Client: How can a binder grip a largely helical surface where greasy leucine and alanine side chains lie among water-loving glutamines and glutamates? That is the problem on 3-dehydroquinate dehydratase.

The target is: MEQRLNILVVHGPNLNLLGQRDRDKYGSLTLGEINEQIRLHAAQLGVEVAFFQSNHEGALIDYFQLETSRAADGVLLNPGALIRYAYSFRQALVDLGKPVMEVHMSDIAKTGVNKQINVLDDVRVGQVCGLKEQSYYEGLQQLVAYILQQRA

The starting minibinder is: SLSPEEKKEQSKKGRAAFKEAITSYMGQIKLTDKLDDKELAAKLRAEANAGFLMAVIILNAILQANSQ

Here is the predicted structure of the unmutated complex.
Amino acid sequence: MEQRLNILVVHGPNLNLLGQRDRDKYGSLTLGEINEQIRLHAAQLGVEVAFFQSNHEGALIDYFQLETSRAADGVLLNPGALIRYAYSFRQALVDLGKPVMEVHMSDIAKTGVNKQINVLDDVRVGQVCGLKEQSYYEGLQQLVAYILQQRA
Amino acid sequence: SLSPEEKKEQSKKGRAAFKEAITSYMGQIKLTDKLDDKELAAKLRAEANAGFLMAVIILNAILQANSQ
């Protein structure tokens, strides 16, 4: 804790519409409100955060390639539906080489009749699903614990 | 007030205690992941999260006090 962790908080496609979606699946908070709550929680943990959201897979890939992103300690990521097909996005996270905590506001583990592909299964260090906005807050704390454990 | 040697030992003990707190927290999270009762799981995770946050606060206070 002598050096503050820097966590990238990254939101994938369609998450700019939070607060206008099905409240039972996504809660009532806007993305801006969620980011503010994440910032407050990070401050309690002594952690710095940066926020990025895009509907464009290429923009997310470009973001992870920035020097500032490569200097970060970890990624709190809600990838949305990108997990079902976006192998180029997966490769961007592999190339970044930082711990990735995957979060979803909805319960993706109960989707479909058969198990669906998640391209991040072997990339992520953990996953929190189905808690609406709490998925972000719990994911942040678990990611911080993971990073601190690895550096202990 | 503590001597430099006492401050170094307190910081070492604080880091060791924090390492144990991390392990306990991660174990508590894994336990709640196995619960079918989502409301109970949420309550127990909230307690685990609060405990970890307190452990972070305590360690930071120890390290700040001992840095000067």
């Amino acid at each position: 804790m002598e050096q503050r962790l820097n966590i990238l908080v990254v939101h994938g496609p369609n998450l700019n519409l939070l607060g206008q979606r099905d409240r039972d699946k996504y809660g009532s908070l806007t993305l801006g409100e969620i980011n503010e709550q994440i910032r407050l929680h990070a401050a309690q943990l002594g952690v710095e955060v940066a926020f990025f959201q895009s509907n464009h897979e290429g923009a997310l890939i470009d973001y992870f390639q920035l020097e500032t992103s490569r200097a970060a300690d970890g990624v709190l990521l809600n990838p949305g539906a990108l997990i079902r097909y976006a192998y180029s996005f997966r490769q961007a996270l592999v190339d970044l080489g930082k711990p990735v905590m995957e979060v979803h506001m909805s319960d993706i583990a109960k989707t479909g009749v058969n198990k669906q592909i998640n391209v991040l299964d072997d990339v992520r260090v953990g996953q929190v699903c189905g808690l609406k906005e709490q998925s972000y807050y719990e994911g942040l704390q678990q990611l911080v614990a993971y990073i601190l454990q690895q550096r202990a | 007030s503590l001597s430099p040697e006492e401050k170094k030992e307190q910081s070492k003990k604080g880091r060791a205690a924090f390492k144990e707190a991390i392990t306990s927290y991660m174990g508590q999270i894994k336990l709640t992941d196995k619960l079918d009762d989502k409301e109970l799981a949420a309550k127990l995770r909230a307690e685990a999260n609060a405990g970890f946050l307190m452990a972070v606060i305590i360690l930071n206070a120890i390290l700040q006090a001992n840095s000067q």

Consultant: Two binder helices face that site. Every structure and outcome here is a computed prediction, with nothing measured. Substitutions always belong to the binder, and the residues they touch belong to the target.

Client: Take R45F with F52M. Binder Arg45 forms a salt bridge with Glu138, and Phe52 rests against Gln141 and Ala145.

Consultant: Predicted affinity falls sharply, and no reliable binding arrangement emerges. Losing either the charge pair or the broad aromatic face could be responsible.

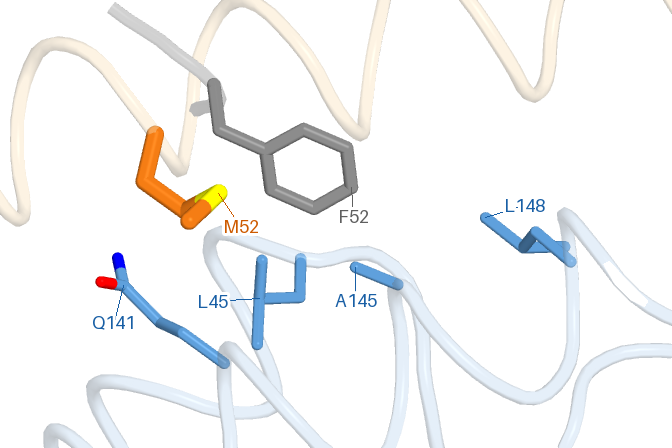
F52M near target Gln141 and Ala145, with the old side chain gray, the new one orange and target residues blue. These views use one predicted model apiece and draw its polar contacts as dashes; the description keeps to bonds found in a majority of the models.

Client: What about M26L with K43E? Met26 grazes Ala145 and Gln149, while Lys43 has no lasting partner.

Consultant: Predicted affinity rises, making this the running best. Leu26 settles against both residues, so its branched hydrocarbon may fit better. Glu43 stays off the target, though an indirect contribution is possible.

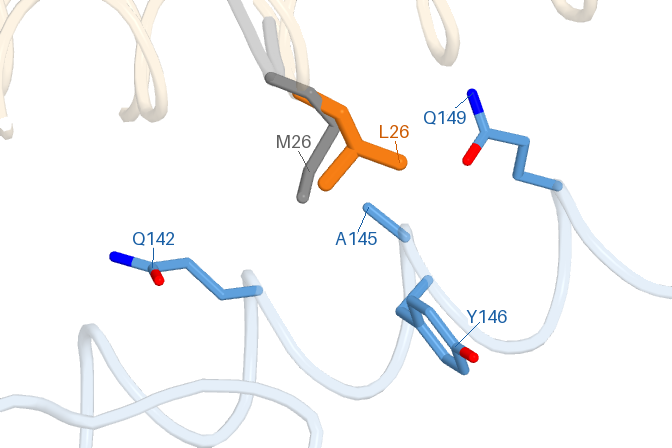
M26L beside target Ala145 and Gln149.

Client: On that background, F18L and I22A? Both old residues touch Leu148, and Ile22 also meets Ala145 and Gln149.

Consultant: Both are carried forward, as predicted affinity rises. Leu18 leaves the interface and Ala22 keeps Ala145. Binder Lys19 now meets Gln149, Thr23 hydrogen-bonds to it, and Leu26 takes over Gln142 from Ile29. Less bulk may let the helix seat differently.

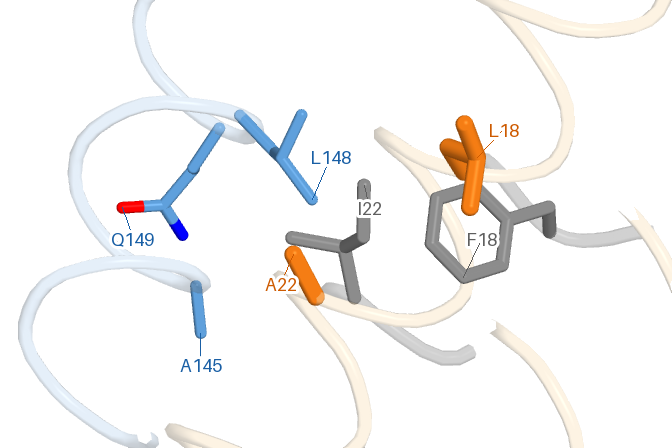
I22A and F18L near target Ala145, Leu148 and Gln149.

Client: And L26K with N60Y? Leu26 lies against Gln142, Ala145, Tyr146 and Gln149; Asn60 brushes Leu45 and Gly46.

Consultant: There is a large fall in predicted affinity, with no dependable placement. Burying lysine's charge is a plausible cost, but so is tyrosine's bulk.

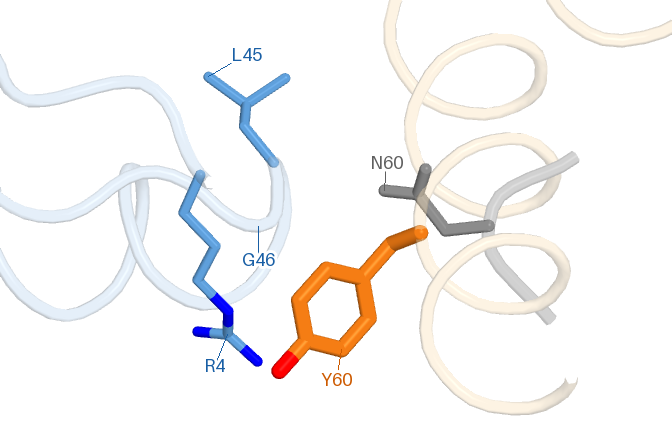
N60Y overlaid on the earlier pose, near target Leu45 and Gly46.

Client: Suppose we combine K19R, L26A and R45M. Lys19 touches Gln149 and hydrogen-bonds to Arg151's backbone, Leu26 covers its patch, and Arg45 now only skims Glu138 and Gln142.

Consultant: Predicted affinity falls steeply, and the binder's position becomes uncertain. Alanine may leave that patch underfilled, although its effect is not isolated.

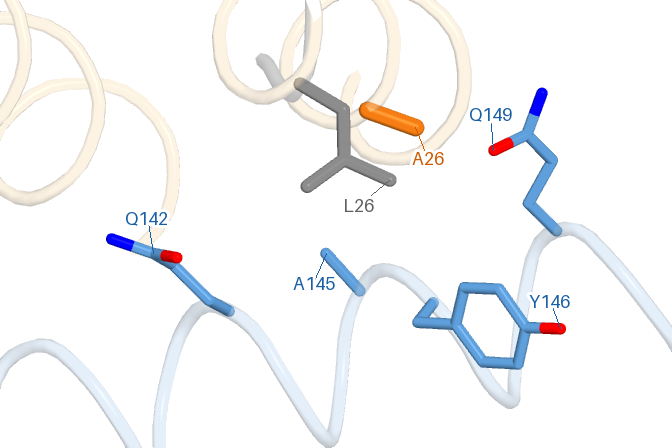
L26A facing target Gln142, Ala145, Tyr146 and Gln149.

Client: How about I29E and V56F? Ile29 hardly reaches Gln142, and Val56 sits against target Leu45.

Consultant: This candidate's predicted affinity falls a long way, leaving no convincing complex. Phenylalanine might crowd Leu45, or glutamate might suit a formerly nonpolar position poorly.

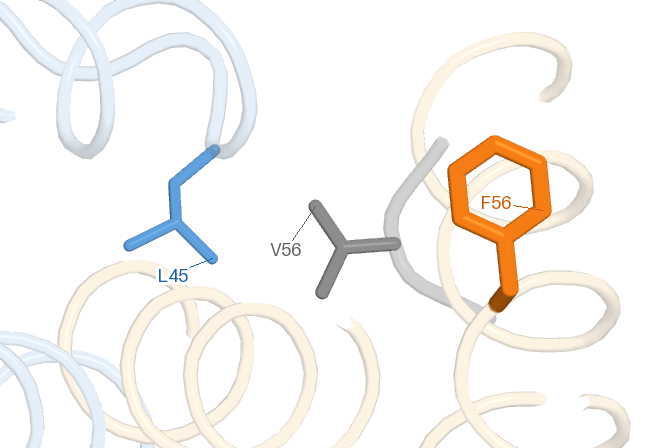
V56F overlaid on the earlier pose, beside target Leu45.

Client: What of L26Y with A48P? Leu26 covers the Ala145 patch, and Ala48 grazes Gln141.

Consultant: Predicted affinity falls heavily, with no trustworthy geometry. Proline lacks the backbone hydrogen a helix needs, and tyrosine may be too large here.

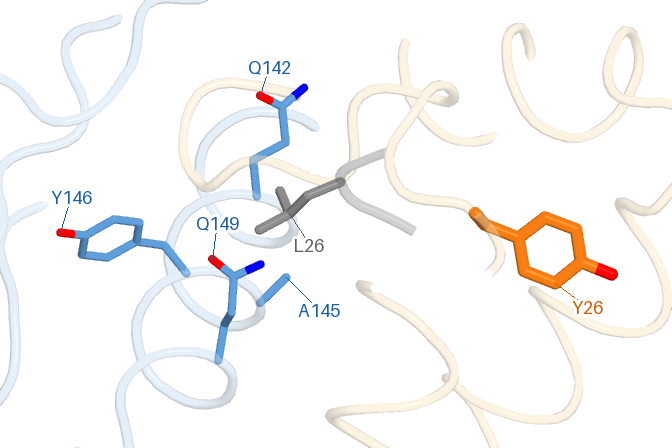
L26Y overlaid on the earlier pose, near target Ala145 and Tyr146.

Client: Then K19R with A48L? Lys19 holds Gln149 and Arg151's backbone, while Ala48 sits at the edge of Gln141.

Consultant: Predicted affinity is about level, so the running best stays. Arg19 keeps both contacts and adds Ala152; Leu48 remains marginal. This tolerance suggests K19R was not the main trouble in its earlier combination.

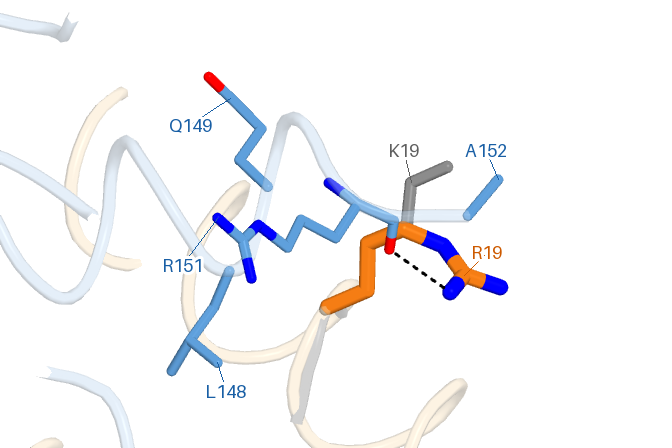
K19R near target Gln149, Arg151 and Ala152.

Client: What happens with G14V, T32I and Q64E? None of the old residues contacts the target consistently.

Consultant: Predicted affinity rises, and all three join the running best. They remain outside the interface, but binder Asn49 gains a hydrogen bond to Glu138. Replacing glycine might steady the helix; direct contacts from these substitutions do not explain the gain.

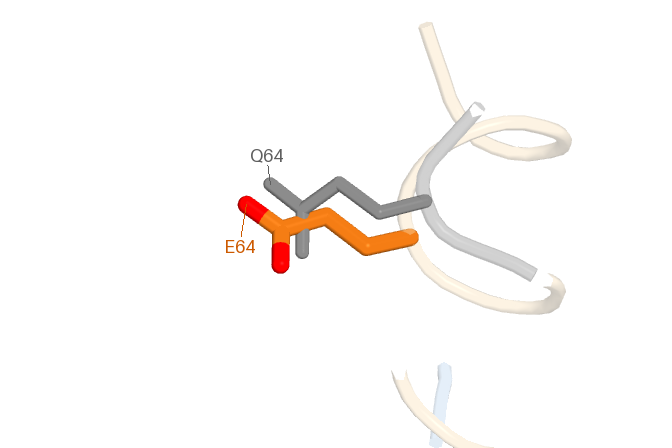
Q64E, with no target residue near enough to draw.

Client: Consider F52L and L53S. Phe52 covers Gln141 and Ala145, and Leu53 lies against Gln44 and Leu45.

Consultant: The fall in predicted affinity is large. Leu52 keeps only Ala145, and Ser53 trades its packing for a hydrogen bond to Gln141. Despite some new packing elsewhere, binder Asn49 and Asn60 lose hydrogen bonds. One polar link probably cannot repay the lost nonpolar coverage.

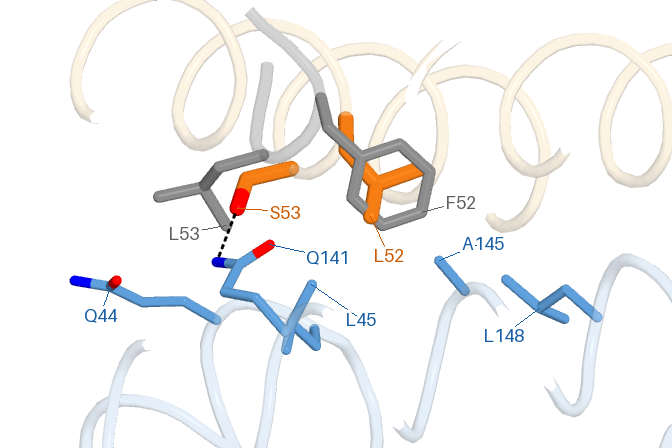
L53S and F52L near target Gln44, Leu45, Gln141 and Ala145.

Client: And K19S with N49Y? Lys19 reaches Gln149 and Arg151; Asn49 hydrogen-bonds to Glu138 and, through its own backbone, to Gln141.

Consultant: Predicted affinity falls drastically, without a credible docked structure. Tyrosine may not fit asparagine's polar niche, and serine may be too short to stand in for lysine.

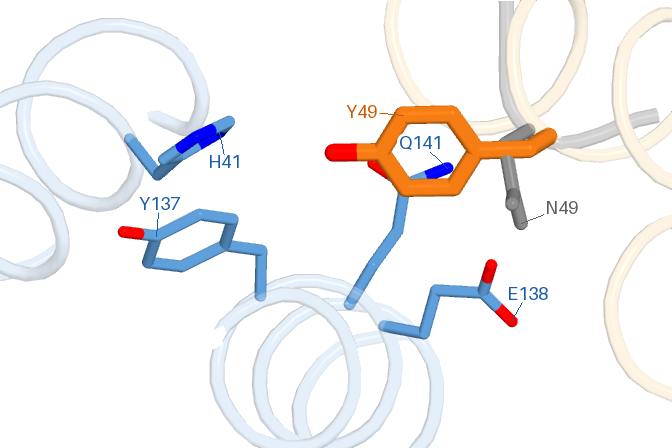
N49Y overlaid on the earlier pose, near target Glu138 and Gln141.

Client: How do K19L, K38E and L53I fare? Lys19 bonds to Arg151's backbone, Lys38 has no steady partner, and Leu53 meets Gln44 and Leu45.

Consultant: Predicted affinity falls. Leu19 touches Gln149 and Ala152 but cannot donate that hydrogen bond, a possible cause. Glu38 brushes Lys110, and Ile53 keeps the same partners with a different shape.

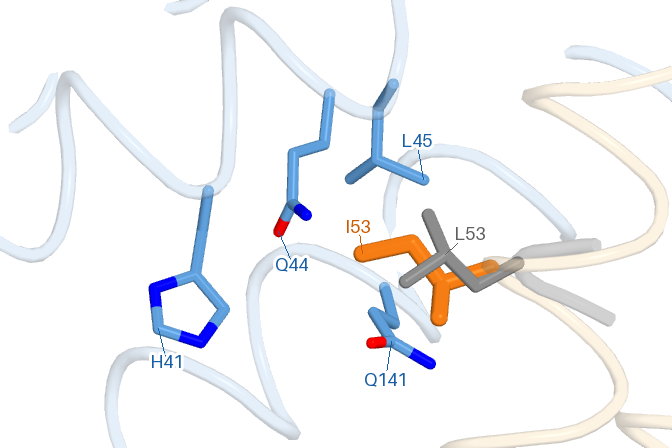
L53I beside target Gln44 and Leu45.

Client: What about L26S, V56G and L63P? Leu26 touches Gln142, Ala145 and Tyr146, Val56 touches Leu45, and Leu63 touches Met1.

Consultant: Predicted affinity falls far, and no clear pose survives. Three nonpolar contacts are disturbed at once, and glycine and proline may also weaken the second helix.

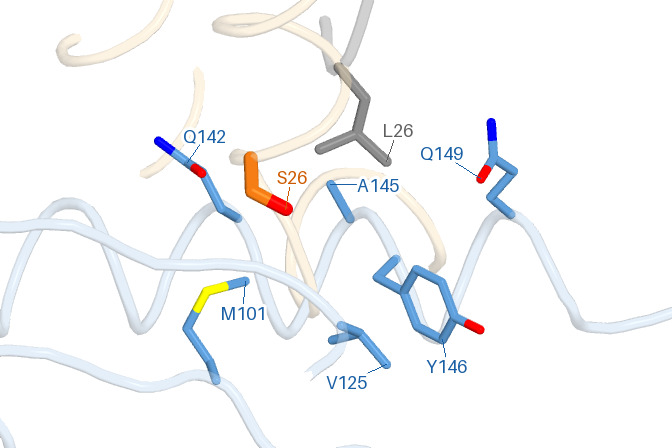
L26S overlaid on the earlier pose, near target Gln142, Ala145 and Tyr146.

Client: Try R15K with V56A. Arg15 pairs with Glu2, and Val56 rests on Leu45.

Consultant: Predicted affinity hardly moves, and neither is kept. Lys15 preserves the salt bridge and Ala56 still reaches Leu45. Binder Phe52 gains Leu45 and Ile57 gains Gln44, perhaps offsetting Thr23's lost bond to Gln149.

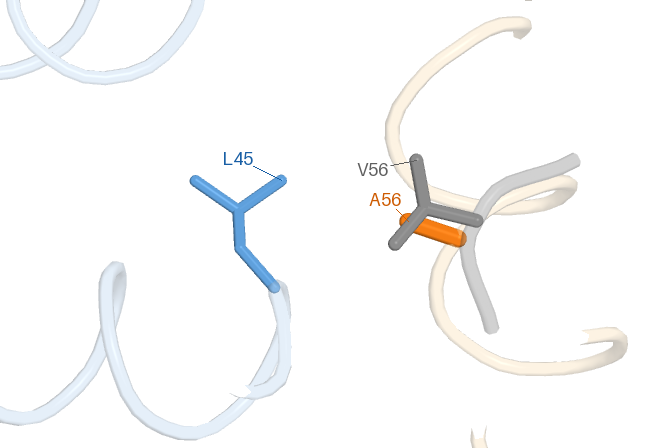
V56A beside target Leu45.

Client: And A46S with M54I, where neither old residue has a regular target partner?

Consultant: The running best stands, with predicted affinity essentially unchanged. The new side chains also stay off the target, which probably explains it.

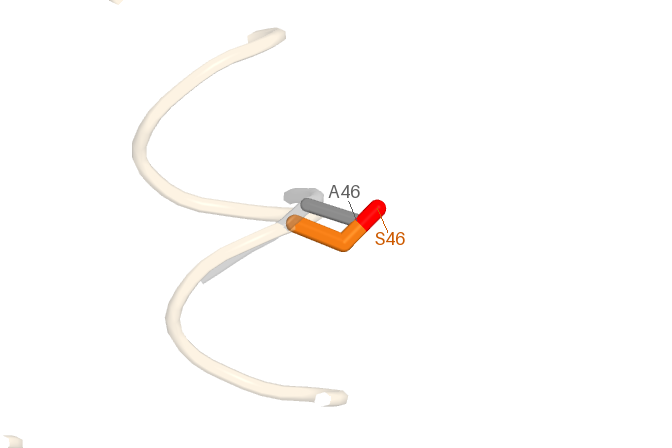
A46S, with no target residue within drawing range.

Client: What comes of R15Y, R45K and L63F? The arginines form salt bridges with Glu2 and Glu138 respectively, and Leu63 meets Met1.

Consultant: Here predicted affinity falls. Tyr15 bonds to Met1's backbone, Lys45 scarcely reaches Glu138, and Phe63 lies against Glu2. Both salt bridges disappear, as do hydrogen bonds from binder Asn49 and Asn60, so weaker polar anchoring is a likely cause.

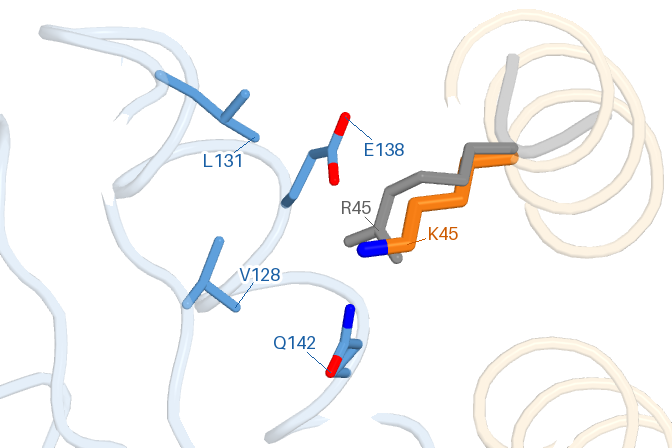
R45K near target Glu138 and Gln142.

Client: How about K19Y and Y25N? Lys19 engages Gln149 and Arg151, while Tyr25 spans Gln141, Gln142 and Ala145.

Consultant: Predicted affinity falls greatly. Tyr19 moves to Leu148 and Ala152, Asn25 merely grazes Ala145, and binder Thr23 loses its bond to Gln149. Losing the ring at position 25 probably matters, though both substitutions remove contacts.

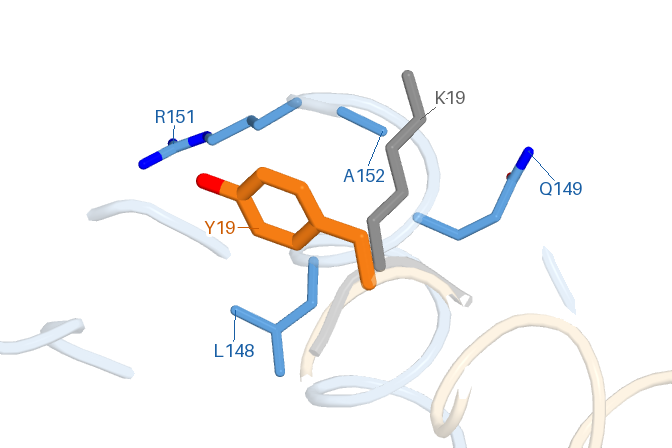
K19Y near target Leu148, Gln149, Arg151 and Ala152.

Client: Suppose A22I, E43K and F52L go together. Ala22 touches Ala145 and Gln149, Glu43 has no partner, and Phe52 covers Gln141 and Ala145.

Consultant: They bring a fall in predicted affinity. The binder shifts, with Ile22 keeping only Gln149 and Leu52 only Gln141. Binder Lys19 gains hydrogen bonds, but Tyr25 loses all its packing. Redistributed bulk may tip that ring away.

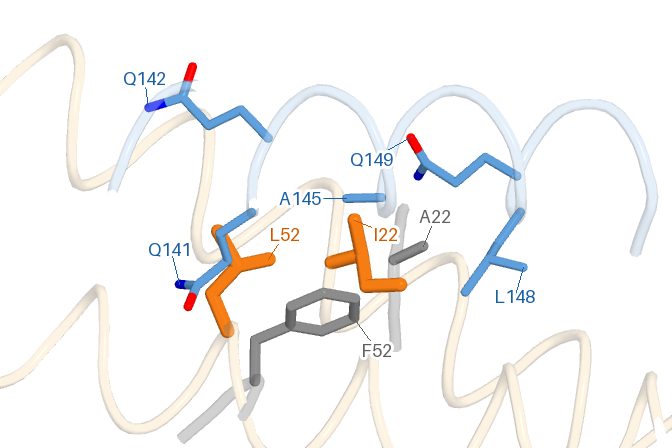
F52L and A22I near target Gln141, Ala145 and Gln149.

Client: And L18F with L53E? Leu18 is off the interface, and Leu53 contacts Gln44 and Leu45.

Consultant: Predicted affinity falls with this candidate. Phe18 reaches Met1 and Leu148, and binder Ala22 gains Leu148, but Glu53 retains only Leu45. Placing a charge against that leucine may outweigh the added packing.

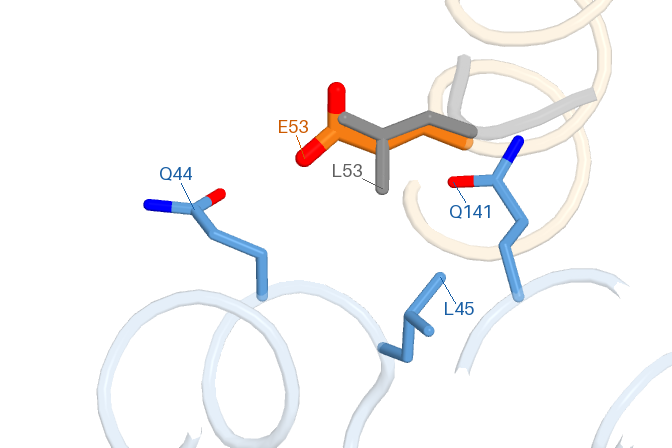
L53E near target Gln44, Leu45 and Gln141.

Client: Which candidate is best overall?

Consultant: The one carrying M26L, K43E, F18L, I22A, G14V, T32I and Q64E. Its predicted affinity is far above the start's, and its interface is confidently modelled.

Its sequence is: SLSPEEKKEQSKKVRAALKEAATSYLGQIKLIDKLDDKELAAELRAEANAGFLMAVIILNAILEANSQ

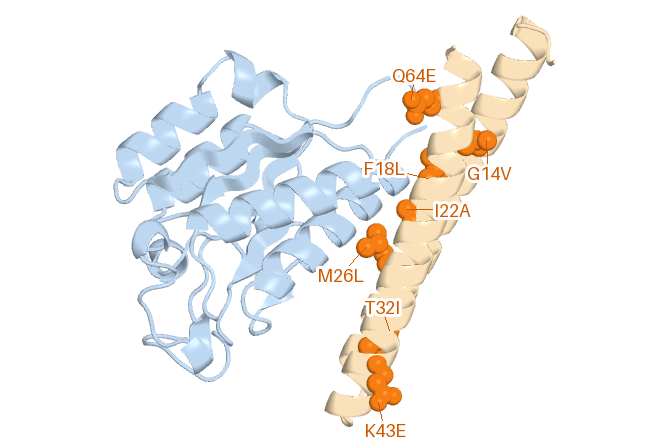
The final complex, with the target pale blue, the binder pale orange and side chains changed from the start as orange spheres.

Client: So what does this target want from a binder?

Consultant: The predictions favor close packing around target Ala145, using a small Ala22, an aliphatic Leu26 and the rings of Tyr25 and Phe52. Target Leu45 takes nonpolar Leu53 and a modest valine or alanine at binder position 56, while Leu63 covers target Met1.

Around that core, they favor arginine or lysine at binder position 15 for target Glu2, Arg45 and a compact Asn49 for target Glu138, and lysine or arginine at position 19 for target Arg151's backbone. Binder Thr23 and Asn60 add hydrogen bonds.

They disfavor charged or small polar side chains in the core, large rings at binder positions 26, 49 and 56, and proline or glycine introduced into the helices. Since the substitutions come in groups, each preference remains an inference.